Student: How does a binder cover a greasy patch of helices while satisfying the polar and charged groups around it? Our target is an HPt domain-containing protein from Endozoicomonas.

Target sequence: MLDLTNLQQITDGNRAMLNSLLSEFVRTTDSDLKDLANAVSSQQKDLITRLSHRIKGAASIVGASELAELTGELETKGKQAHPDDSSELLNKIIDCYNDVSKEIDLYK

Starting minibinder: MDVFELIEEFAREYDLSEELVEAFRRVFENFYRNADERQRRLYEEVLREIAREDPRILRLLKDTAEGGNYDFVRLVIIVLFIKHLQRRR

Co-folded model of the target and the binder:
């Protein structure tokens, strides 16, 4: 579920500005998620950490708290000395983002 | 008053990261270029109002800027600035 509390505060309820923020979130997260998938498949731990942090930050602002939580988990995993397979967590992130993206489409 | 001095003072007062300070600089360069002294004083008041009224949003922006999502951060700053300008009409 998308919680628009932050965005309503940021925009003071202005619909056009809210839609601009949501559109920018989708545009940047589409790109970051492609890069994150590549980083996971290449086991590039520094990139995994950085890209997870990028998505987490934006997700927190737009109120996608589950997405922020999952990307926070992947950020933590990227910092570990003992590499694990991150594919399962990445799949959960992708599924969560797809749900968020659909919800954004309904609001626009 | 120099807009960069303003942003540095703002950053010190509210403990903003270097990344977020740079995002504020990038946004304010466009407004500052064409601003007279009265407009610059208004922009200072708006910056302080953002910090006073939106401190949680500033914290989220700080974290997001540290991740390098500068395009999104700058858009949020622009929207916050416009919100507070519109309230002062």
């Amino acid at each position: 579920m998308l919680d628009l509390t932050n965005l309503q505060q940021i925009t003071d309820g202005n619909r056009a500005m809210l839609n601009s923020l949501l559109s920018e979130f989708v545009r940047t997260t589409d790109s970051d998620l492609k890069d994150l998938a590549n980083a996971v498949s290449s086991q590039q731990k520094d990139l995994i950490t950085r890209l997870s942090h990028r998505i987490k930050g934006a997700a927190s602002i737009v109120g996608a708290s589950e997405l922020a939580e999952l990307t926070g988990e992947l950020e933590t995993k990227g910092k570990q000395a003992h590499p694990d397979d991150s594919s399962e967590l990445l799949n959960k992130i992708i599924d969560c983002y797809n749900d968020v993206s659909k919800e954004i489409d309904l609001y626009k | 008053m120099d807009v960069f001095e303003l942003i540095e003072e703002f950053a010190r007062e509210y403990d903003l990261s270097e990344e977020l300070v740079e995002a504020f600089r990038r946004v304010f360069e466009n407004f500052y270029r064409n601003a007279d002294e009265r407009q610059r004083r208004l922009y200072e008041e708006v910056l302080r109002e953002i910090a006073r009224e939106d401190p949680r949003i500033l914290r989220l922006l700080k974290d997001t800027a540290e991740g390098g999502n500068y395009d999104f951060v700058r858009l949020v700053i622009i929207v916050l600035f416009i919100k507070h300008l519109q309230r002062r009409r």

Tutor: It has to match both shape and chemistry. However plausible, the structures and binding effects we discuss are computed, not measured.

Student: The binder's D54 hydrogen-bonds to target Q9, and its loop residue G67 grazes target R50, H53 and R54. Would D54S with G67D likely compromise its hold?

Tutor: Yes, the predicted hold is far weaker. S54 loses the hydrogen bond, while D67 rests against target R50 and H53. Losing either that bond or glycine's flexibility could be responsible.

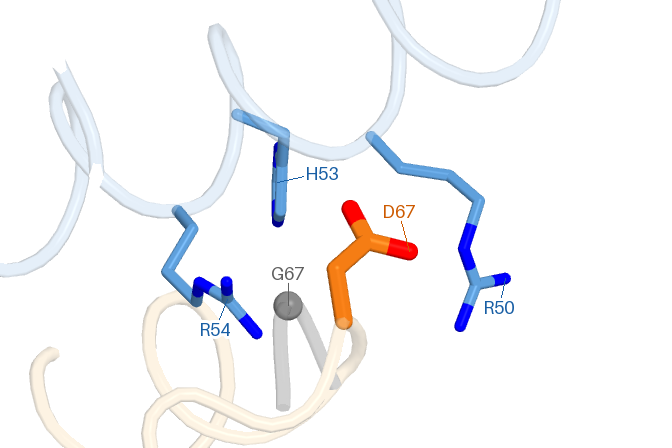
Binder G67D beside target R50, H53 and R54, with the old side chain gray, the new one orange and target residues blue. In every panel, a dashed line is a polar contact in that particular model; the text goes by what most predictions agree on, which may be fewer bonds.

Student: The binder's N34 is in a loop without lasting target contact, and its R56, on helix 4, hydrogen-bonds to target N6 and Q9. What happens with N34D and R56H?

Tutor: Predicted binding stays about level, so neither is kept. H56 only brushes target N6, and binder D71 loses its salt bridge to target R27. A new backbone hydrogen bond from binder E53 to target Q9 may compensate.

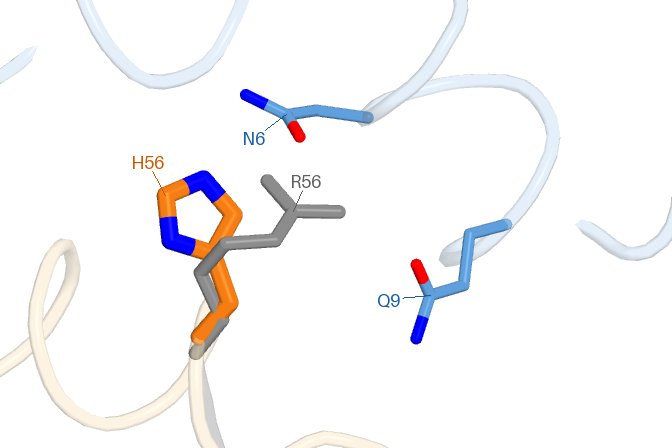
Binder R56H with target N6 and Q9.

Student: Binder I82, on helix 5, lies against target M17. Tell me plainly whether I82E helps or harms.

Tutor: It helps predicted binding, giving the best design so far. E82 has no stable target contact, so the contacts don't explain the gain. Perhaps glutamate suits a partly exposed position.

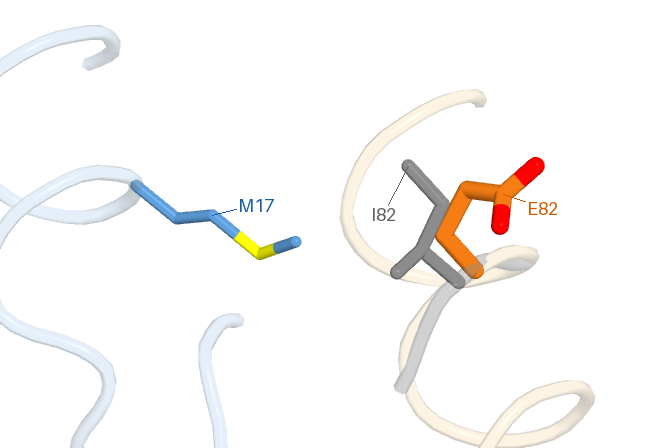
Binder I82E with target M17.

Student: Binder E53, on helix 3, just grazes target Q9. Is adding E53D tolerated without loss of affinity?

Tutor: Yes, computed affinity is about unchanged, though the substitution isn't kept. D53 preserves the charge and the marginal contact, and binder N69 leaves target R54 at no evident cost.

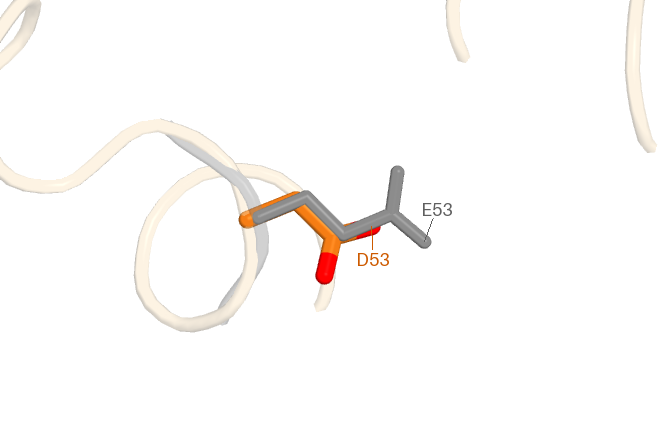
Binder E53D, with no target residue near enough to draw.

Student: Binder L60, on helix 4, touches target I61, and the backbone of binder G68 hydrogen-bonds to target R54. Would L60W with G68E loosen the hold?

Tutor: Yes, it is predicted to loosen. W60 adds a hydrogen bond to the target's G57 backbone, and E68 forms a salt bridge with target R54. But binder T64 loses its bond to G57 and its contact with I61, and binder I57 leaves target N6. The bulkier newcomers may disturb their neighbours.

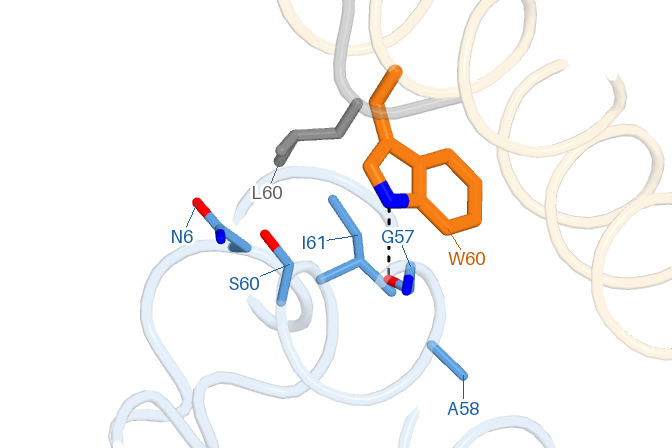
Binder L60W among target N6, G57, A58, S60 and I61.

Student: On binder helix 5, F72 nestles among target L21, E24, F25, A58, I61 and V62, while V76 meets target I10. What happens with F72S and V76A?

Tutor: Predicted binding deteriorates sharply, and no reliable bound arrangement emerges. Shrinking both side chains probably empties the hydrophobic centre of the interface, although this round can't divide the blame.

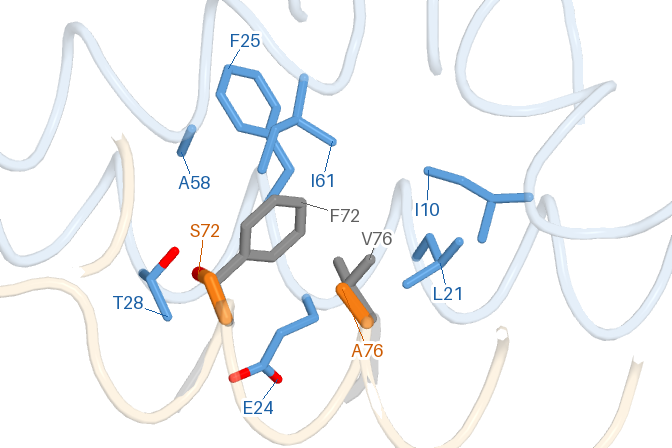
Binder F72S and V76A laid onto the earlier design's pose, near target I10, L21, F25, A58 and I61.

Student: Binder D63, on helix 4, hydrogen-bonds through its backbone to target H53, and binder E53 skims target Q9. Does E53K with D63E help or harm?

Tutor: It harms modelled binding. Both contacts persist, so they offer no explanation. The charge reversal or the longer acid might matter.

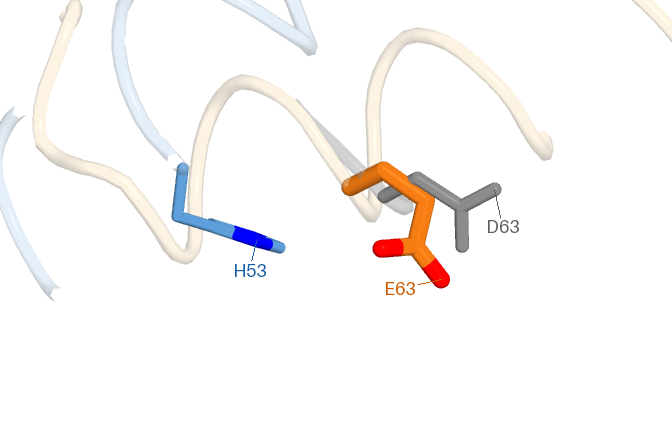
Binder D63E with target H53.

Student: Binder R56 bonds to target N6 and Q9, and its neighbour I57 rests on target N6 and I10. Are R56M and I57V tolerated together?

Tutor: No, expected affinity falls. M56 loses both hydrogen bonds, and V57 reaches only I10. Since the R56H variant also lost those bonds yet stayed level, the shorter valine may contribute.

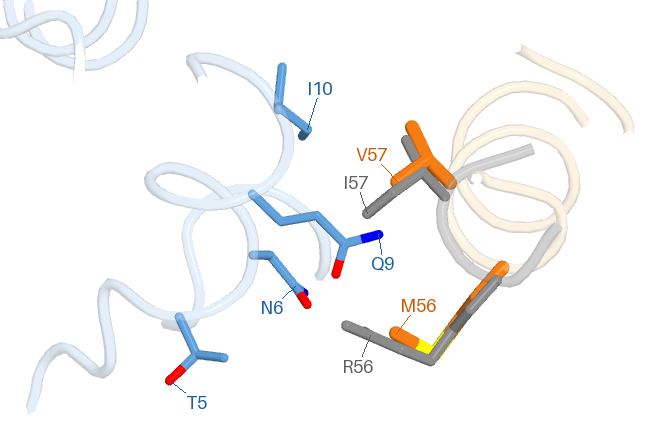
Binder R56M and I57V with target T5, N6, Q9 and I10.

Student: Would that same I57V compromise the hold if paired with E53D, at the binder's glancing contact with target Q9?

Tutor: Yes, the modelled hold weakens. V57 again loses target N6, and binder R56 loses its bond to Q9. E53D alone is neutral, which points to valine: isoleucine's extra carbon probably helps seat this end of helix 4.

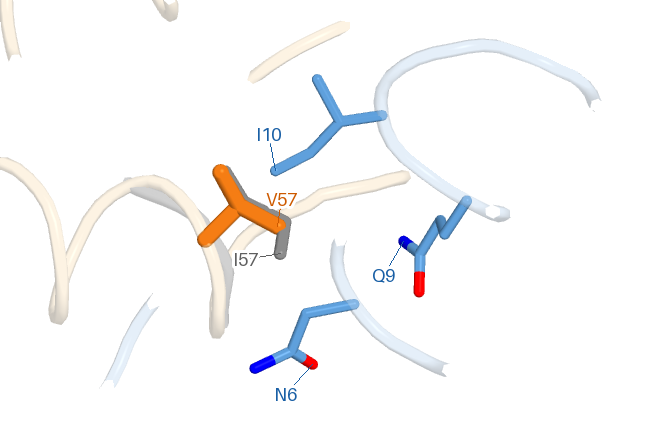
Binder I57V with target N6, Q9 and I10.

Student: Binder L60 contacts target I61, and binder G67 skirts target R50, H53 and R54. What happens with L60P and G67P?

Tutor: Computed binding becomes far worse. P60 touches target S60 and I61, but P67 makes no lasting contact. Despite some new contacts nearby, binder D54 and R56 lose their bonds to target Q9, and binder I57 leaves target N6. Proline restricts the backbone and lacks an amide hydrogen, so it may distort the helix, the loop or both.

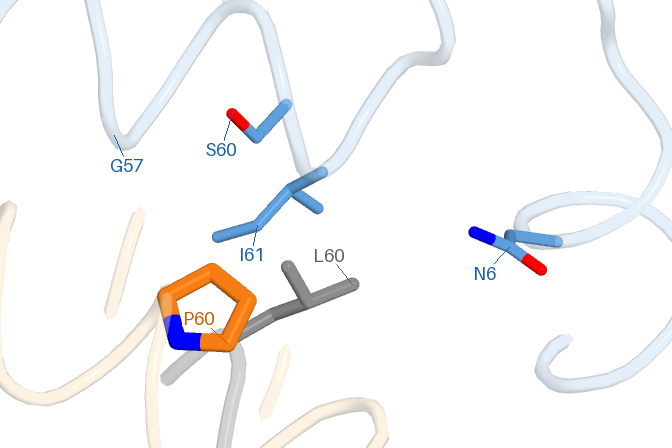
Binder L60P with target N6, G57, S60 and I61.

Student: The binder's loop residue E66 brushes target H53. Its K83, on helix 5, bonds to the target's Q9 backbone and lies against D12. Does E66K with K83L help or harm?

Tutor: It harms predicted binding greatly, leaving no trustworthy placement of the binder. Leucine cannot make lysine's hydrogen bond, and K66 brings positive charge toward the target's arginines. Either could be the cause.

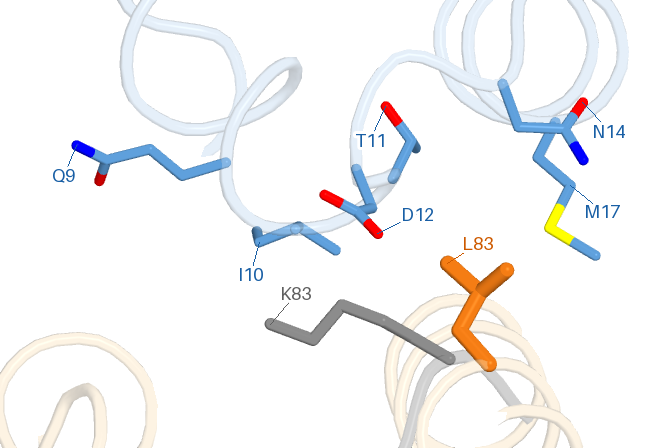
Binder K83L with target Q9, I10, T11, D12, N14 and M17.

Student: Take binder E53, near target Q9, and binder D63, backbone-bonded to target H53, again. Is E53H with D63T tolerated?

Tutor: No, predicted affinity is reduced. T63 keeps its backbone bond and the new histidine gains one to target Q9, but binder F72 loses target V62. That may reflect a shift in packing. Both variants replacing D63 fare worse, though neither isolates it.

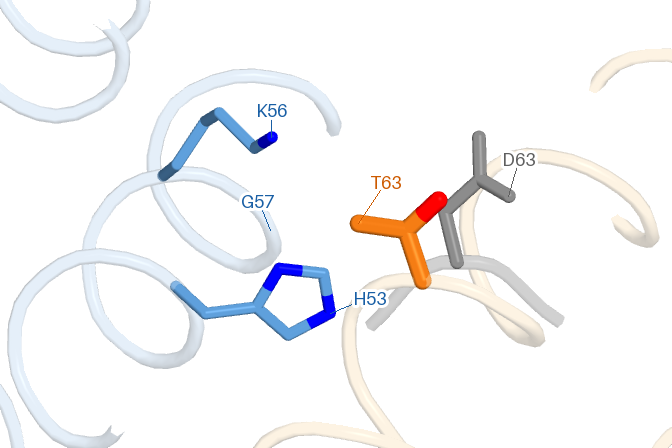
Binder D63T with target H53, K56 and G57.

Student: The binder's R26, on helix 2, has no lasting target contact, and its loop residue N69 leans on target R54. Would R26E with N69E compromise the hold?

Tutor: Unlikely; the hold is predicted to tighten, and both join I82E in the best design so far. E26 stays out of contact and E69 only grazes R54. However, binder E66 now rests on and hydrogen-bonds to target H53, and binder Y70 meets target T28. The gain may come from the loop settling differently.

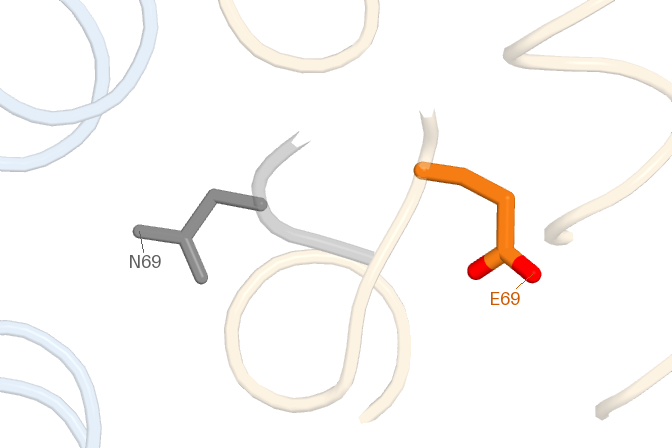
Binder N69E, with the old binder laid onto the new pose and no target residue near enough to draw.

Student: With binder E69 only grazing target R54, what happens if E69N reverses that substitution while E26 stays?

Tutor: Modelled binding deteriorates, so E69 is retained. N69 returns to R54, and binder D63 and T64 gain contacts, but the new E66 and Y70 contacts disappear. This isolates a benefit from E69, probably through loop positioning. Whether E26 also helps remains open.

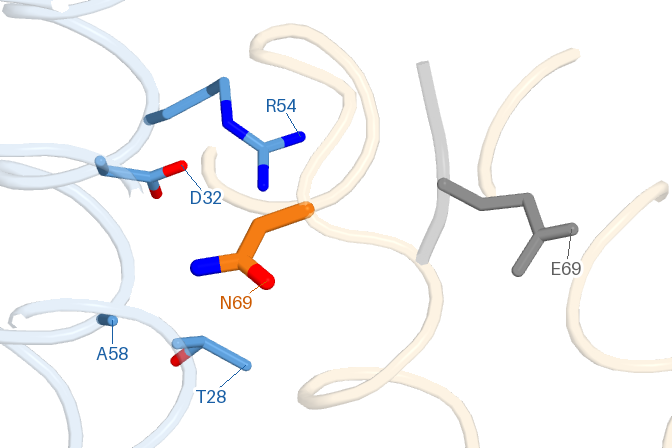
Binder E69N, with the old binder laid onto the new pose, near target T28, D32, R54 and A58.

Student: Binder I78, on helix 5, makes no consistent target contact. Does I78A help or harm?

Tutor: It harms expected binding. A78 makes no contact either, and binder E82 now touches target M17, but binder E66 and G68 lose their hydrogen bonds to target H53 and R54. I78 may support the fold that presents the loop.

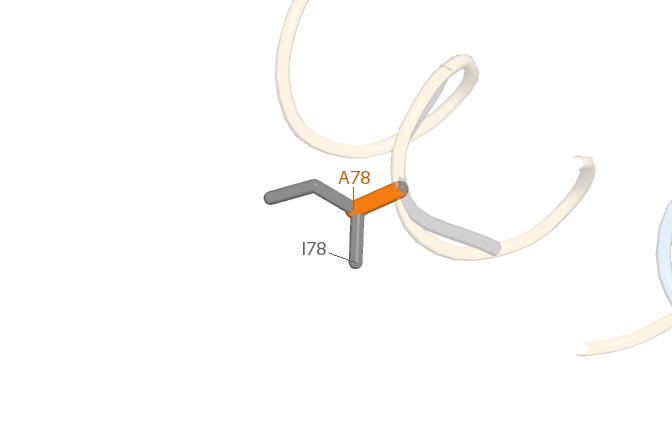
Binder I78A, with no target residue close enough to show.

Student: Binder F72 sits among target E24, F25, A58, I61 and V62, and binder V79 covers target I10, T11, M17 and L21. Is F72L with V79G tolerated?

Tutor: No, computed affinity drops. L72 misses F25 and V62, and G79 scarcely reaches I10 and M17. Binder L60 and E66 also lose contacts, while binder E69 approaches the like-charged target E24. Reduced hydrophobic burial is a likely cause, and glycine may also loosen the helix.

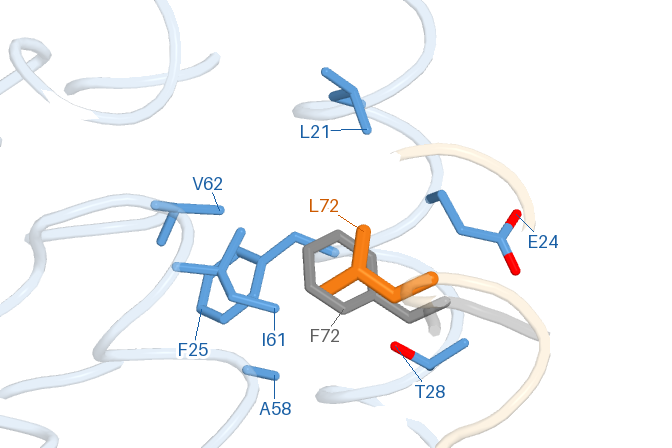
Binder F72L among target L21, E24, F25, T28, A58, I61 and V62.

Student: Which design is best overall?

Tutor: The one carrying R26E, N69E and I82E, predicted to bind far better than the start: MDVFELIEEFAREYDLSEELVEAFREVFENFYRNADERQRRLYEEVLREIAREDPRILRLLKDTAEGGEYDFVRLVIIVLFEKHLQRRR

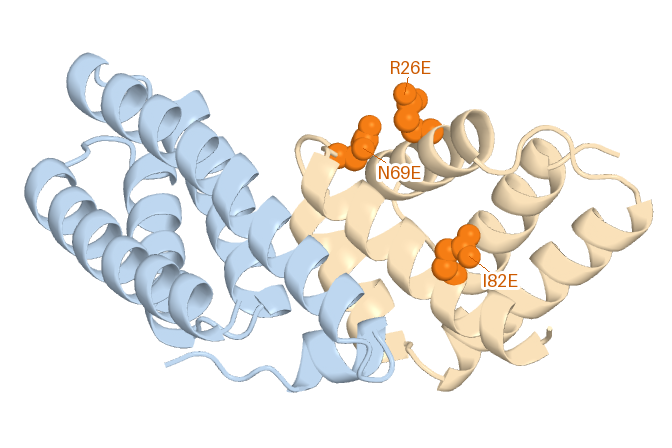
The final complex, with the target pale blue, the binder pale orange and the side chains from R26E, N69E and I82E as orange spheres.

Student: What does this target want from a binder?

Tutor: The predictions favor a well-filled hydrophobic centre. On the binder, that means aromatic F72 against target F25, A58, I61 and V62, with aliphatic I57, L60, L75, V76, V79 and L80 covering target I10, M17, L21 and I61.

Around it, the favored design has polar partners: binder D54, R56 and K83 bond to target Q9, while binder D71 and R87 form salt bridges with target R27 and D12. Near target H53 and R54, the predictions prefer an acidic binder stretch, with D63, E66 and E69 flanking G67 and G68.

They disfavor shrinking the binder's hydrophobic side chains, even I78 outside the interface. With less certainty, because the substitutions come in pairs, they also warn against tryptophan at binder position 60, prolines at 60 and 67, and replacing the acids at 53 and 66 with lysine.